Client: A glutamate on one strand of my target, a NUDIX hydrolase from Bacillales, lies between an acidic helix and a patch of proline, leucine and glycine. The binder is an antibody Fv, numbered sequentially along each chain.

Target: MIMPTHIVAVGGIVEDHQGNILLVKTKDGGWVFPGGQVEVGENLTDALFREIEEESGIEVKVSHLIGIYSNTGIHKWYDGVTDVPTKVMLDFVCQPLGGELSVSDETTDSR

Starting design: VH: QVQLLQSGAELVRPGSSVKISCKASGYTFIFFYIHWVKQRPGQGLEWIGQIYPRKDKIHYNGNFRDKATLTADKSSSTAYMHLSSLTSEDSAVYFCARGQYSEGGLSYWGQGTLVTVSA VL: DIQMTQSPASLSVSVGETVTITCRASENINNYLIWYQQKQGKSPQLLVYAADELADGVPSRFSGSGSGTQYSLKINSLQSEDFGSYYCQHWKKKPYTFGAGTKLEIK

Modelled complex:
Amino acid sequence: MIMPTHIVAVGGIVEDHQGNILLVKTKDGGWVFPGGQVEVGENLTDALFREIEEESGIEVKVSHLIGIYSNTGIHKWYDGVTDVPTKVMLDFVCQPLGGELSVSDETTDSR
Amino acid sequence: QVQLLQSGAELVRPGSSVKISCKASGYTFIFFYIHWVKQRPGQGLEWIGQIYPRKDKIHYNGNFRDKATLTADKSSSTAYMHLSSLTSEDSAVYFCARGQYSEGGLSYWGQGTLVTVSA
Amino acid sequence: DIQMTQSPASLSVSVGETVTITCRASENINNYLIWYQQKQGKSPQLLVYAADELADGVPSRFSGSGSGTQYSLKINSLQSEDFGSYYCQHWKKKPYTFGAGTKLEIK
Repeated sequence: MIMPTHIVAVGGIVEDHQGNILLVKTKDGGWVFPGGQVEVGENLTDALFREIEEESGIEVKVSHLIGIYSNTGIHKWYDGVTDVPTKVMLDFVCQPLGGELSVSDETTDSR
Repeated sequence: QVQLLQSGAELVRPGSSVKISCKASGYTFIFFYIHWVKQRPGQGLEWIGQIYPRKDKIHYNGNFRDKATLTADKSSSTAYMHLSSLTSEDSAVYFCARGQYSEGGLSYWGQGTLVTVSA
Repeated sequence: DIQMTQSPASLSVSVGETVTITCRASENINNYLIWYQQKQGKSPQLLVYAADELADGVPSRFSGSGSGTQYSLKINSLQSEDFGSYYCQHWKKKPYTFGAGTKLEIK
């Protein structure tokens, strides 16, 4: 028996007191809000803090939920064969609390 | 409830080393930085460094890079700080601490470990 | 490294008075400023983060303010349980250095 699986992902809108919005550039191109997958045993907001810090160097307080989304289409991993599980995505407003911009393996630039 | 329980007081001689433990409970250990802070008697606080147990990501205050070594044991949910080549200047209370993501800064502190280096 | 200059080093005041403790950073720290209280023989306790946000459970007589390089902690109507040492810490970039502390003594 195969247990059902879903990917849970979180994303964040981080606005500083000057109105600047944090975006990160993916290796596949494009600028996106920071975020990523929630690991087993990890709280949603803890995961969002971790992903934002890893991708940008910015430490945040997670404020409130903006929305919950899902993708339901059938997608293939970059190998062209493996099915990607359905993703549940949760987006939050975040307040920056510290840190200095840096670049992670999943990003090539931050602002 | 989040708790950080530190090992007991140490009385040691100059030139020796000591390893302080910080046992975490009440949360999932690997997902939070553990910070270490020094306080000499009657003096202020010094940030030593931090470790992220999930990835063994470590940052040191440069003043402590040749003094302190931070490690973490995921299976026991315990962070360690090893202090080497002890001198009287290393006599202090050492704290481990953790932030929480609903607030900035260090919300949870261990009880402190007194290290006394006596000639 | 960013240096934090905290003043005064000590203060002797009466219950009911208002006190202000200041902290100056050697460079702009973007309001990434934290205040702690430490009672004798105890671990530090978080009071304020992000310069002006009170930590959970902190009485409203405490308030933080400031921007750029200049920050203050204000204690209105001082209570007997407020004596101890107070420390600022920046959270702008590693190392996260502390101010030297202010010892608050009751007259």

Consultant: That glutamate is E59, initially hydrogen-bonded to light-chain W91 and Y96. Every structure here is predicted, and every binding outcome is computed from it rather than measured.

Client: Assume light-chain A50G/K92E is introduced. A50 grazes target Q95 and L97, and K92 makes a backbone hydrogen bond with target G99. Is binding predicted to drop?

Consultant: Yes, it is predicted to drop, and the antibody's placement becomes uncertain. A new carboxylate near target E100 may be repelled, though the glycine could also contribute.

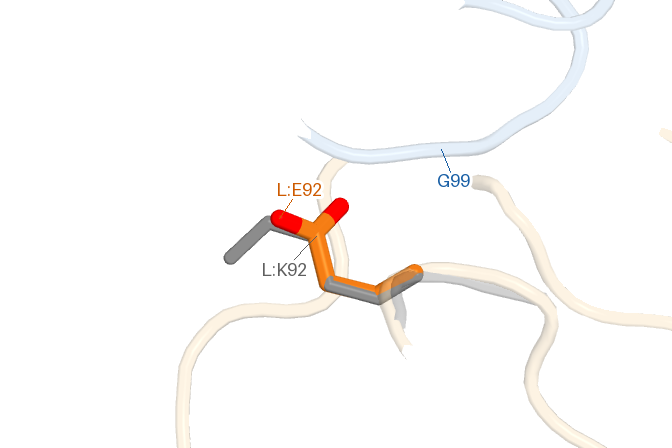
Light-chain K92E near target G99, laid onto the earlier pose, with the old side chain gray, the new one orange and the target blue. Each close-up shows one of several predicted models, with close polar atoms joined by dashes; the text follows the consensus of the predictions, so the two can differ.

Client: What is expected of heavy-chain Y52K/E103T with light-chain Y96G? Y52 rests against target R50, E103 brushes L97, and Y96 hydrogen-bonds to E59.

Consultant: Binding is likely impaired relative to the start, with no dependable pose. Lysine may sit poorly beside R50, and glycine cannot keep the bond to E59.

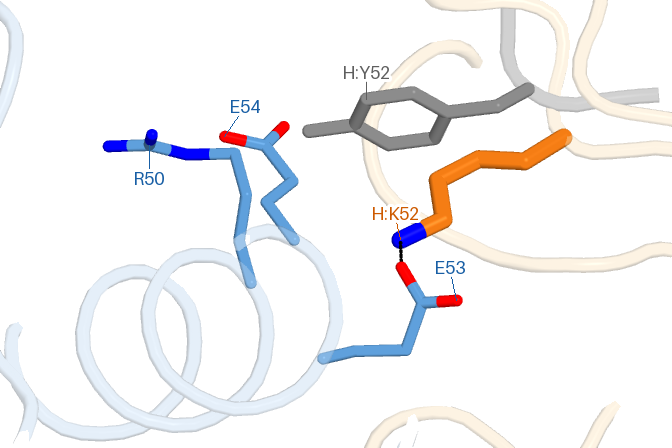
Heavy-chain Y52K with target R50, E53 and E54.

Client: What does heavy-chain S102G with light-chain Y32F do? S102 grazes target K61, and Y32 lies against P96, L97 and G98.

Consultant: It is predicted to tighten the interaction, making this the best design so far. F32 keeps the same patch, while G102 lightly touches target F49, V60, K61 and L97. Light-chain E53 gains a salt bridge to K61, heavy-chain K57 loses its bridge to target E53, and heavy-chain Y52 shifts from R50 to E54. Shedding two hydroxyls may let the loops settle against nonpolar surface.

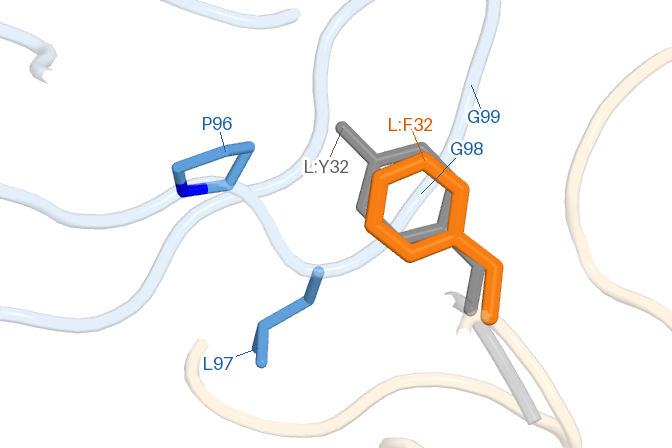
Light-chain Y32F with target P96, L97, G98 and G99.

Client: Judge heavy-chain Y33L/G104S with light-chain Y49H. Y33 hydrogen-bonds to target E53, G104 skims E59 and L97, and Y49 leans on L97. Does predicted binding drop?

Consultant: No, it holds about steady, and the swaps are not kept. L33 and H49 make no lasting contact, but S104 settles against L97. Either the tyrosines contribute little or the serine compensates.

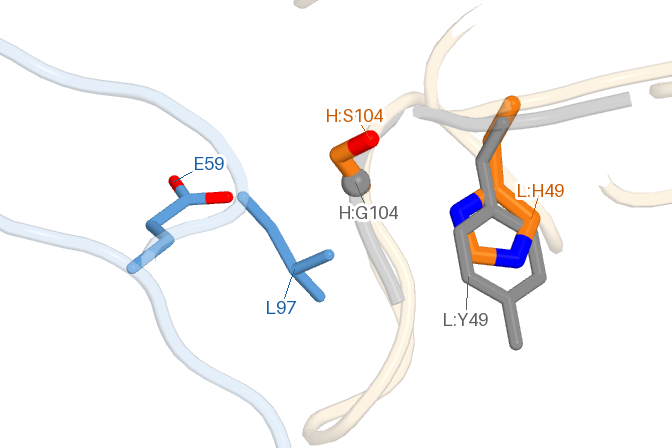
Heavy-chain G104S and light-chain Y49H with target E59 and L97.

Client: Does heavy-chain Y33H/R54H with light-chain W91H improve complementarity? Y33 bonds to target E53, R54 forms salt bridges with E39 and E54, and W91 bonds to E59 and the G99 backbone.

Consultant: No, predicted binding worsens sharply, and no reliable pose emerges. Histidine is shorter and mostly neutral, so this mutant probably weakens the hold on several glutamates at once.

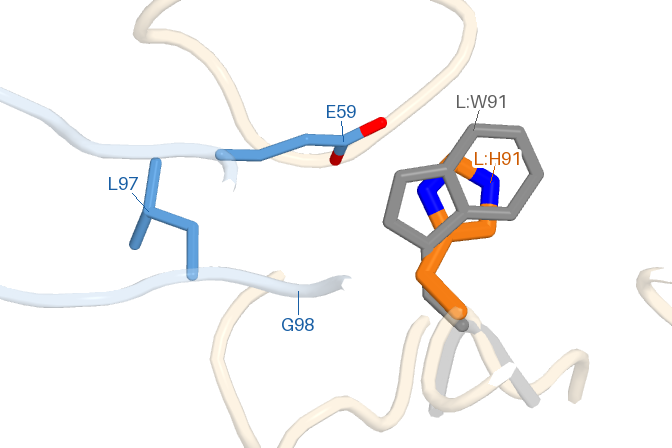
Light-chain W91H with target E59, L97 and G98.

Client: Is heavy-chain Y101R with light-chain Y96S a poorer binder? Y101 covers target D46, F49 and R50, while Y96 now only grazes G99.

Consultant: No, it is predicted to be about equivalent, so the best design so far stands. R101 still lies against F49 and R50, and S96 makes no lasting contact. Arginine's long chain and flat tip may substitute for the ring.

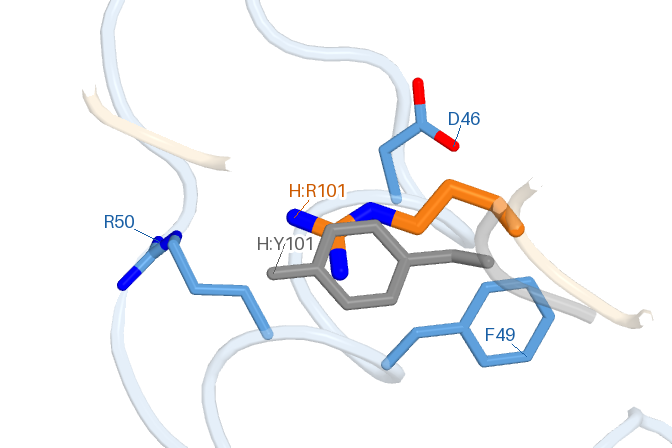
Heavy-chain Y101R with target D46, F49 and R50.

Client: Assume light-chain F32Q/K93R is introduced. F32 covers target P96, L97 and G98, and K93 rests against E100. Is binding predicted to drop?

Consultant: Yes, steeply, and the pose becomes uncertain. K93R preserves the charge, so the likelier cause is a polar amide replacing a ring on that nonpolar patch.

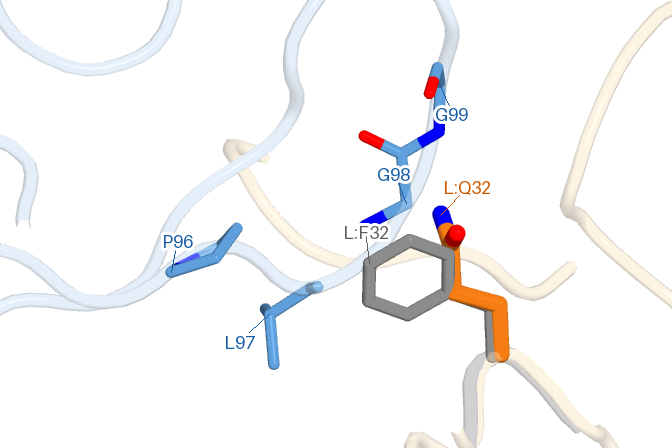
Light-chain F32Q laid onto the earlier pose, with target P96, L97, G98 and G99.

Client: What is expected of heavy-chain Y101L with light-chain F32S? Y101 contacts target D46, F49 and R50, and F32 contacts P96 through G98.

Consultant: Binding is likely impaired relative to the best design so far, with no trustworthy placement. Both replacements are smaller, which probably leaves two patches poorly covered.

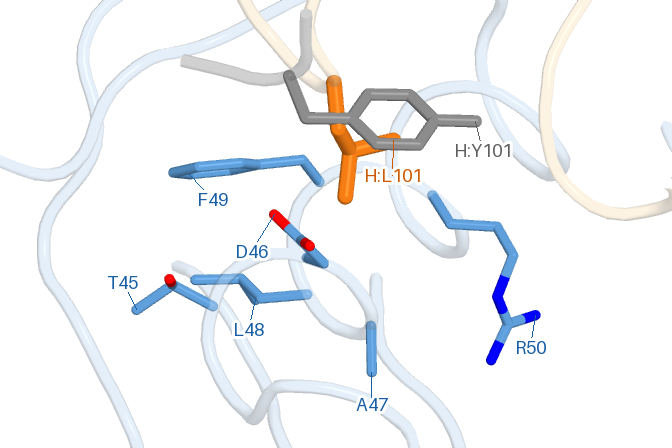
Heavy-chain Y101L laid onto the earlier pose, with target T45 through R50.

Client: What does heavy-chain F31W/G99R with light-chain K92S do? F31 lies against target E39, E42 and R50, heavy-chain G99 has no lasting contact, and K92 brushes target G99 and E100.

Consultant: The modelled interaction tightens, and this becomes the best design so far. R99 forms salt bridges with target E53 and E59, W31 additionally reaches G41, and S92 remains a light contact. Heavy-chain Y33 loses its hydrogen bond to E53, while light-chain K94 gains one to E100. Pairing two carboxylates with one arginine plausibly helps, though no swap is isolated.

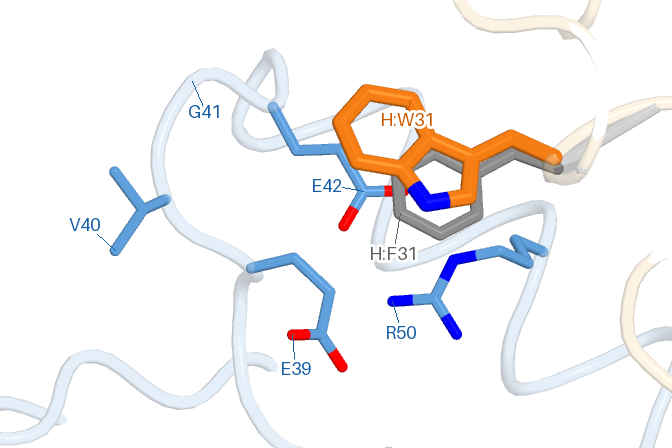
Heavy-chain F31W with target E39, V40, G41, E42 and R50.

Client: Judge heavy-chain Y33H/G104E with light-chain Y49I. Y33 rests against target E53, G104 skims L97, and Y49 leans on L97. Does predicted binding drop?

Consultant: Yes, it drops heavily, leaving no dependable pose. Positions 33 and 49 tolerate other swaps in an earlier mutant, so I suspect the glutamate at 104, which may crowd L97 and repel E59. H33 remains a suspect too.

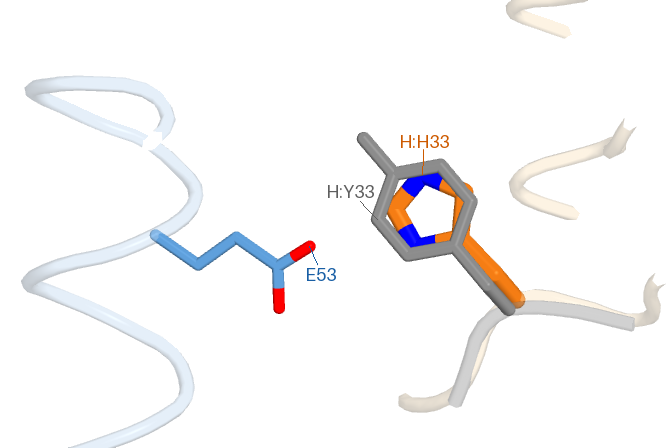
Heavy-chain Y33H laid onto the earlier pose, with target E53.

Client: Does heavy-chain G104H with light-chain F32Y improve complementarity? G104 grazes target L97, and F32 covers P96 through G98.

Consultant: No, predicted binding worsens greatly, and the placement is uncertain. Tyrosine at 32 contacts this patch in the starting design, which points toward the histidine. Position 104 seems to have room for serine but little more.

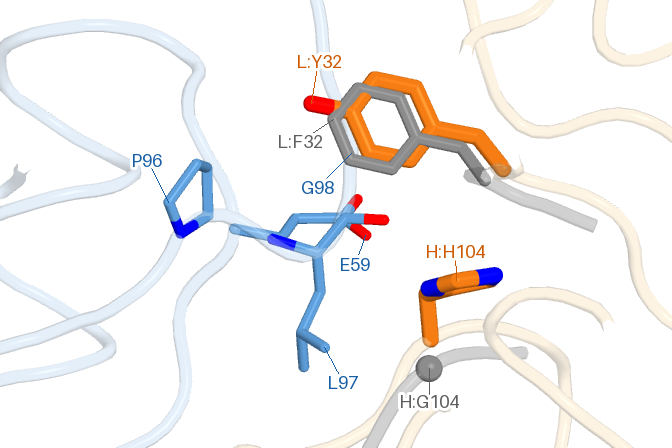
Light-chain F32Y and heavy-chain G104H with target E59, P96, L97 and G98.

Client: Is heavy-chain K55Y with light-chain W91Q a poorer binder? K55 now forms a salt bridge with target D105. W91 hydrogen-bonds to E59, lies against G98 and bonds backbone to backbone with G99.

Consultant: Yes, it is predicted to be poorer. Y55 merely brushes target E54, and Q91 keeps only the backbone bond. Losing side-chain partners for two acidic residues is the likely cost.

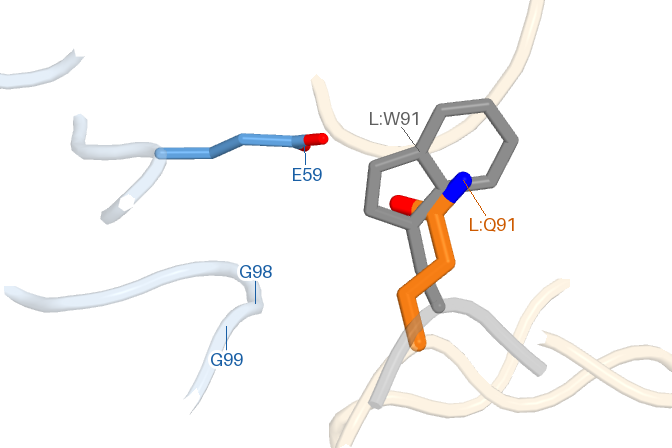
Light-chain W91Q with target E59, G98 and G99.

Client: Assume heavy-chain F32Y with light-chain W91R is introduced. This F32 grazes target D46, and W91 contacts E59, G98 and G99. Is binding predicted to drop?

Consultant: No, it is predicted to rise substantially, giving a new best design so far. R91 forms a salt bridge with E59 and keeps the backbone bond to G99, while Y32 still only grazes D46. Heavy-chain K55 and K57 gain bonds to target E54. The arginine probably matters most, since it offers E59 a full positive charge that tryptophan, glutamine and neutral histidine lack.

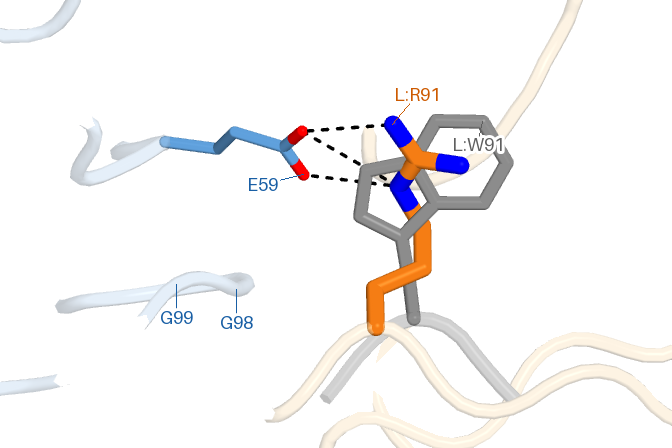
Light-chain W91R with target E59, G98 and G99.

Client: What is expected of heavy-chain Y33R/R54L? Y33 rests against target E53, and R54 bridges E39 and E54 while sitting near the like-charged R50.

Consultant: Binding is likely impaired relative to the best design so far. R33 gains a salt bridge with E53, but L54 only brushes R50 and E54, and heavy-chain K57 loses its bond to the E54 backbone. Another partner for E53, already paired with heavy-chain R99, apparently cannot repay two lost bridges.

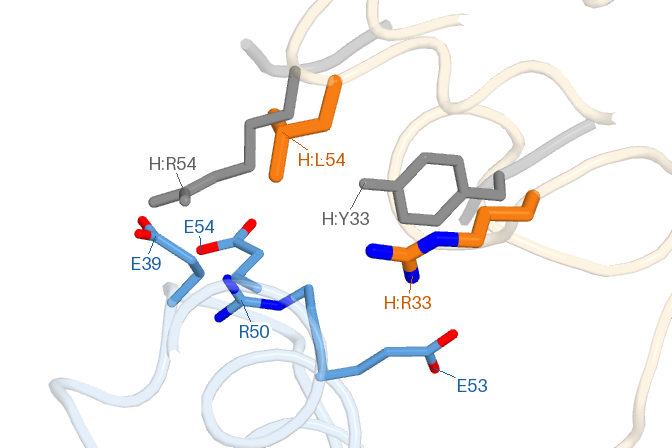
Heavy-chain R54L and Y33R with target E39, R50, E53 and E54.

Client: What does heavy-chain Y101A with light-chain S92G do? Y101 covers target D46, F49 and R50, and S92 makes a backbone hydrogen bond with E100.

Consultant: It is predicted to loosen the interaction. A101 reaches only F49, G92 loses the backbone bond, and heavy-chain K55 loses its bridge to E54. Alanine seems too short to cover the helix, and glycine may make its loop too flexible.

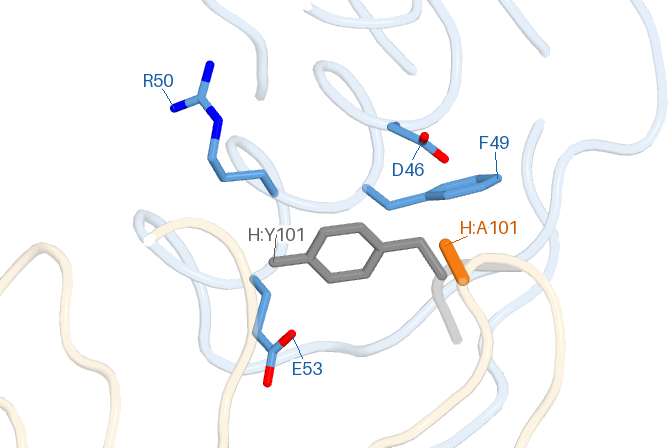
Heavy-chain Y101A with target D46, F49, R50 and E53.

Client: Which design comes out best overall?

Consultant: The one carrying heavy-chain F31W/F32Y/G99R/S102G and light-chain Y32F/W91R/K92S. It is predicted to bind far better than the start, with a confidently modelled interface.

Final design: VH: QVQLLQSGAELVRPGSSVKISCKASGYTFIWYYIHWVKQRPGQGLEWIGQIYPRKDKIHYNGNFRDKATLTADKSSSTAYMHLSSLTSEDSAVYFCARRQYGEGGLSYWGQGTLVTVSA VL: DIQMTQSPASLSVSVGETVTITCRASENINNFLIWYQQKQGKSPQLLVYAADELADGVPSRFSGSGSGTQYSLKINSLQSEDFGSYYCQHRSKKPYTFGAGTKLEIK

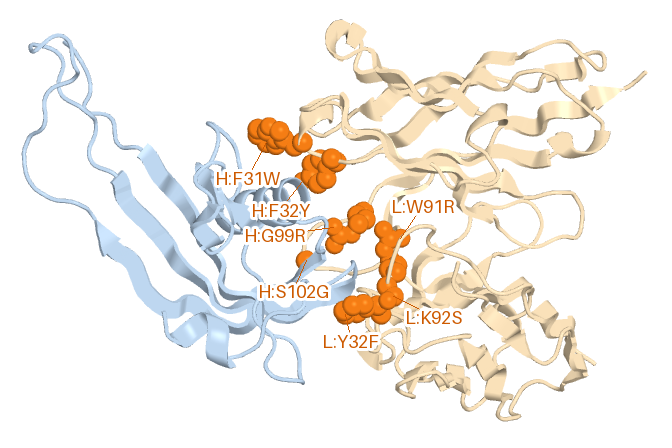
The whole final complex, with the target pale blue, the binder pale orange and side chains that differ from the start as orange spheres.

Client: What does this target want from a binder?

Consultant: The predictions favor positive charge aimed at its glutamates: light-chain R91 at E59, heavy-chain R99 between E53 and E59, heavy-chain R54 between E39 and E54, and heavy-chain K55 at E54. They also favor broad side chains, with light-chain F32 over P96 through G98, heavy-chain W31 by E39 and E42, and tyrosine or arginine at heavy-chain 101 over F49 and R50. Heavy-chain 102 and 104, beside target L97, appear to suit small residues.

Because the swaps come in groups, each preference is an inference. The predictions argue against bulk at heavy-chain 104, glutamate at light-chain 92, small or nonaromatic polar residues at light-chain 32, shortening heavy-chain 101, and neutralizing the residues that pair with the target's glutamates.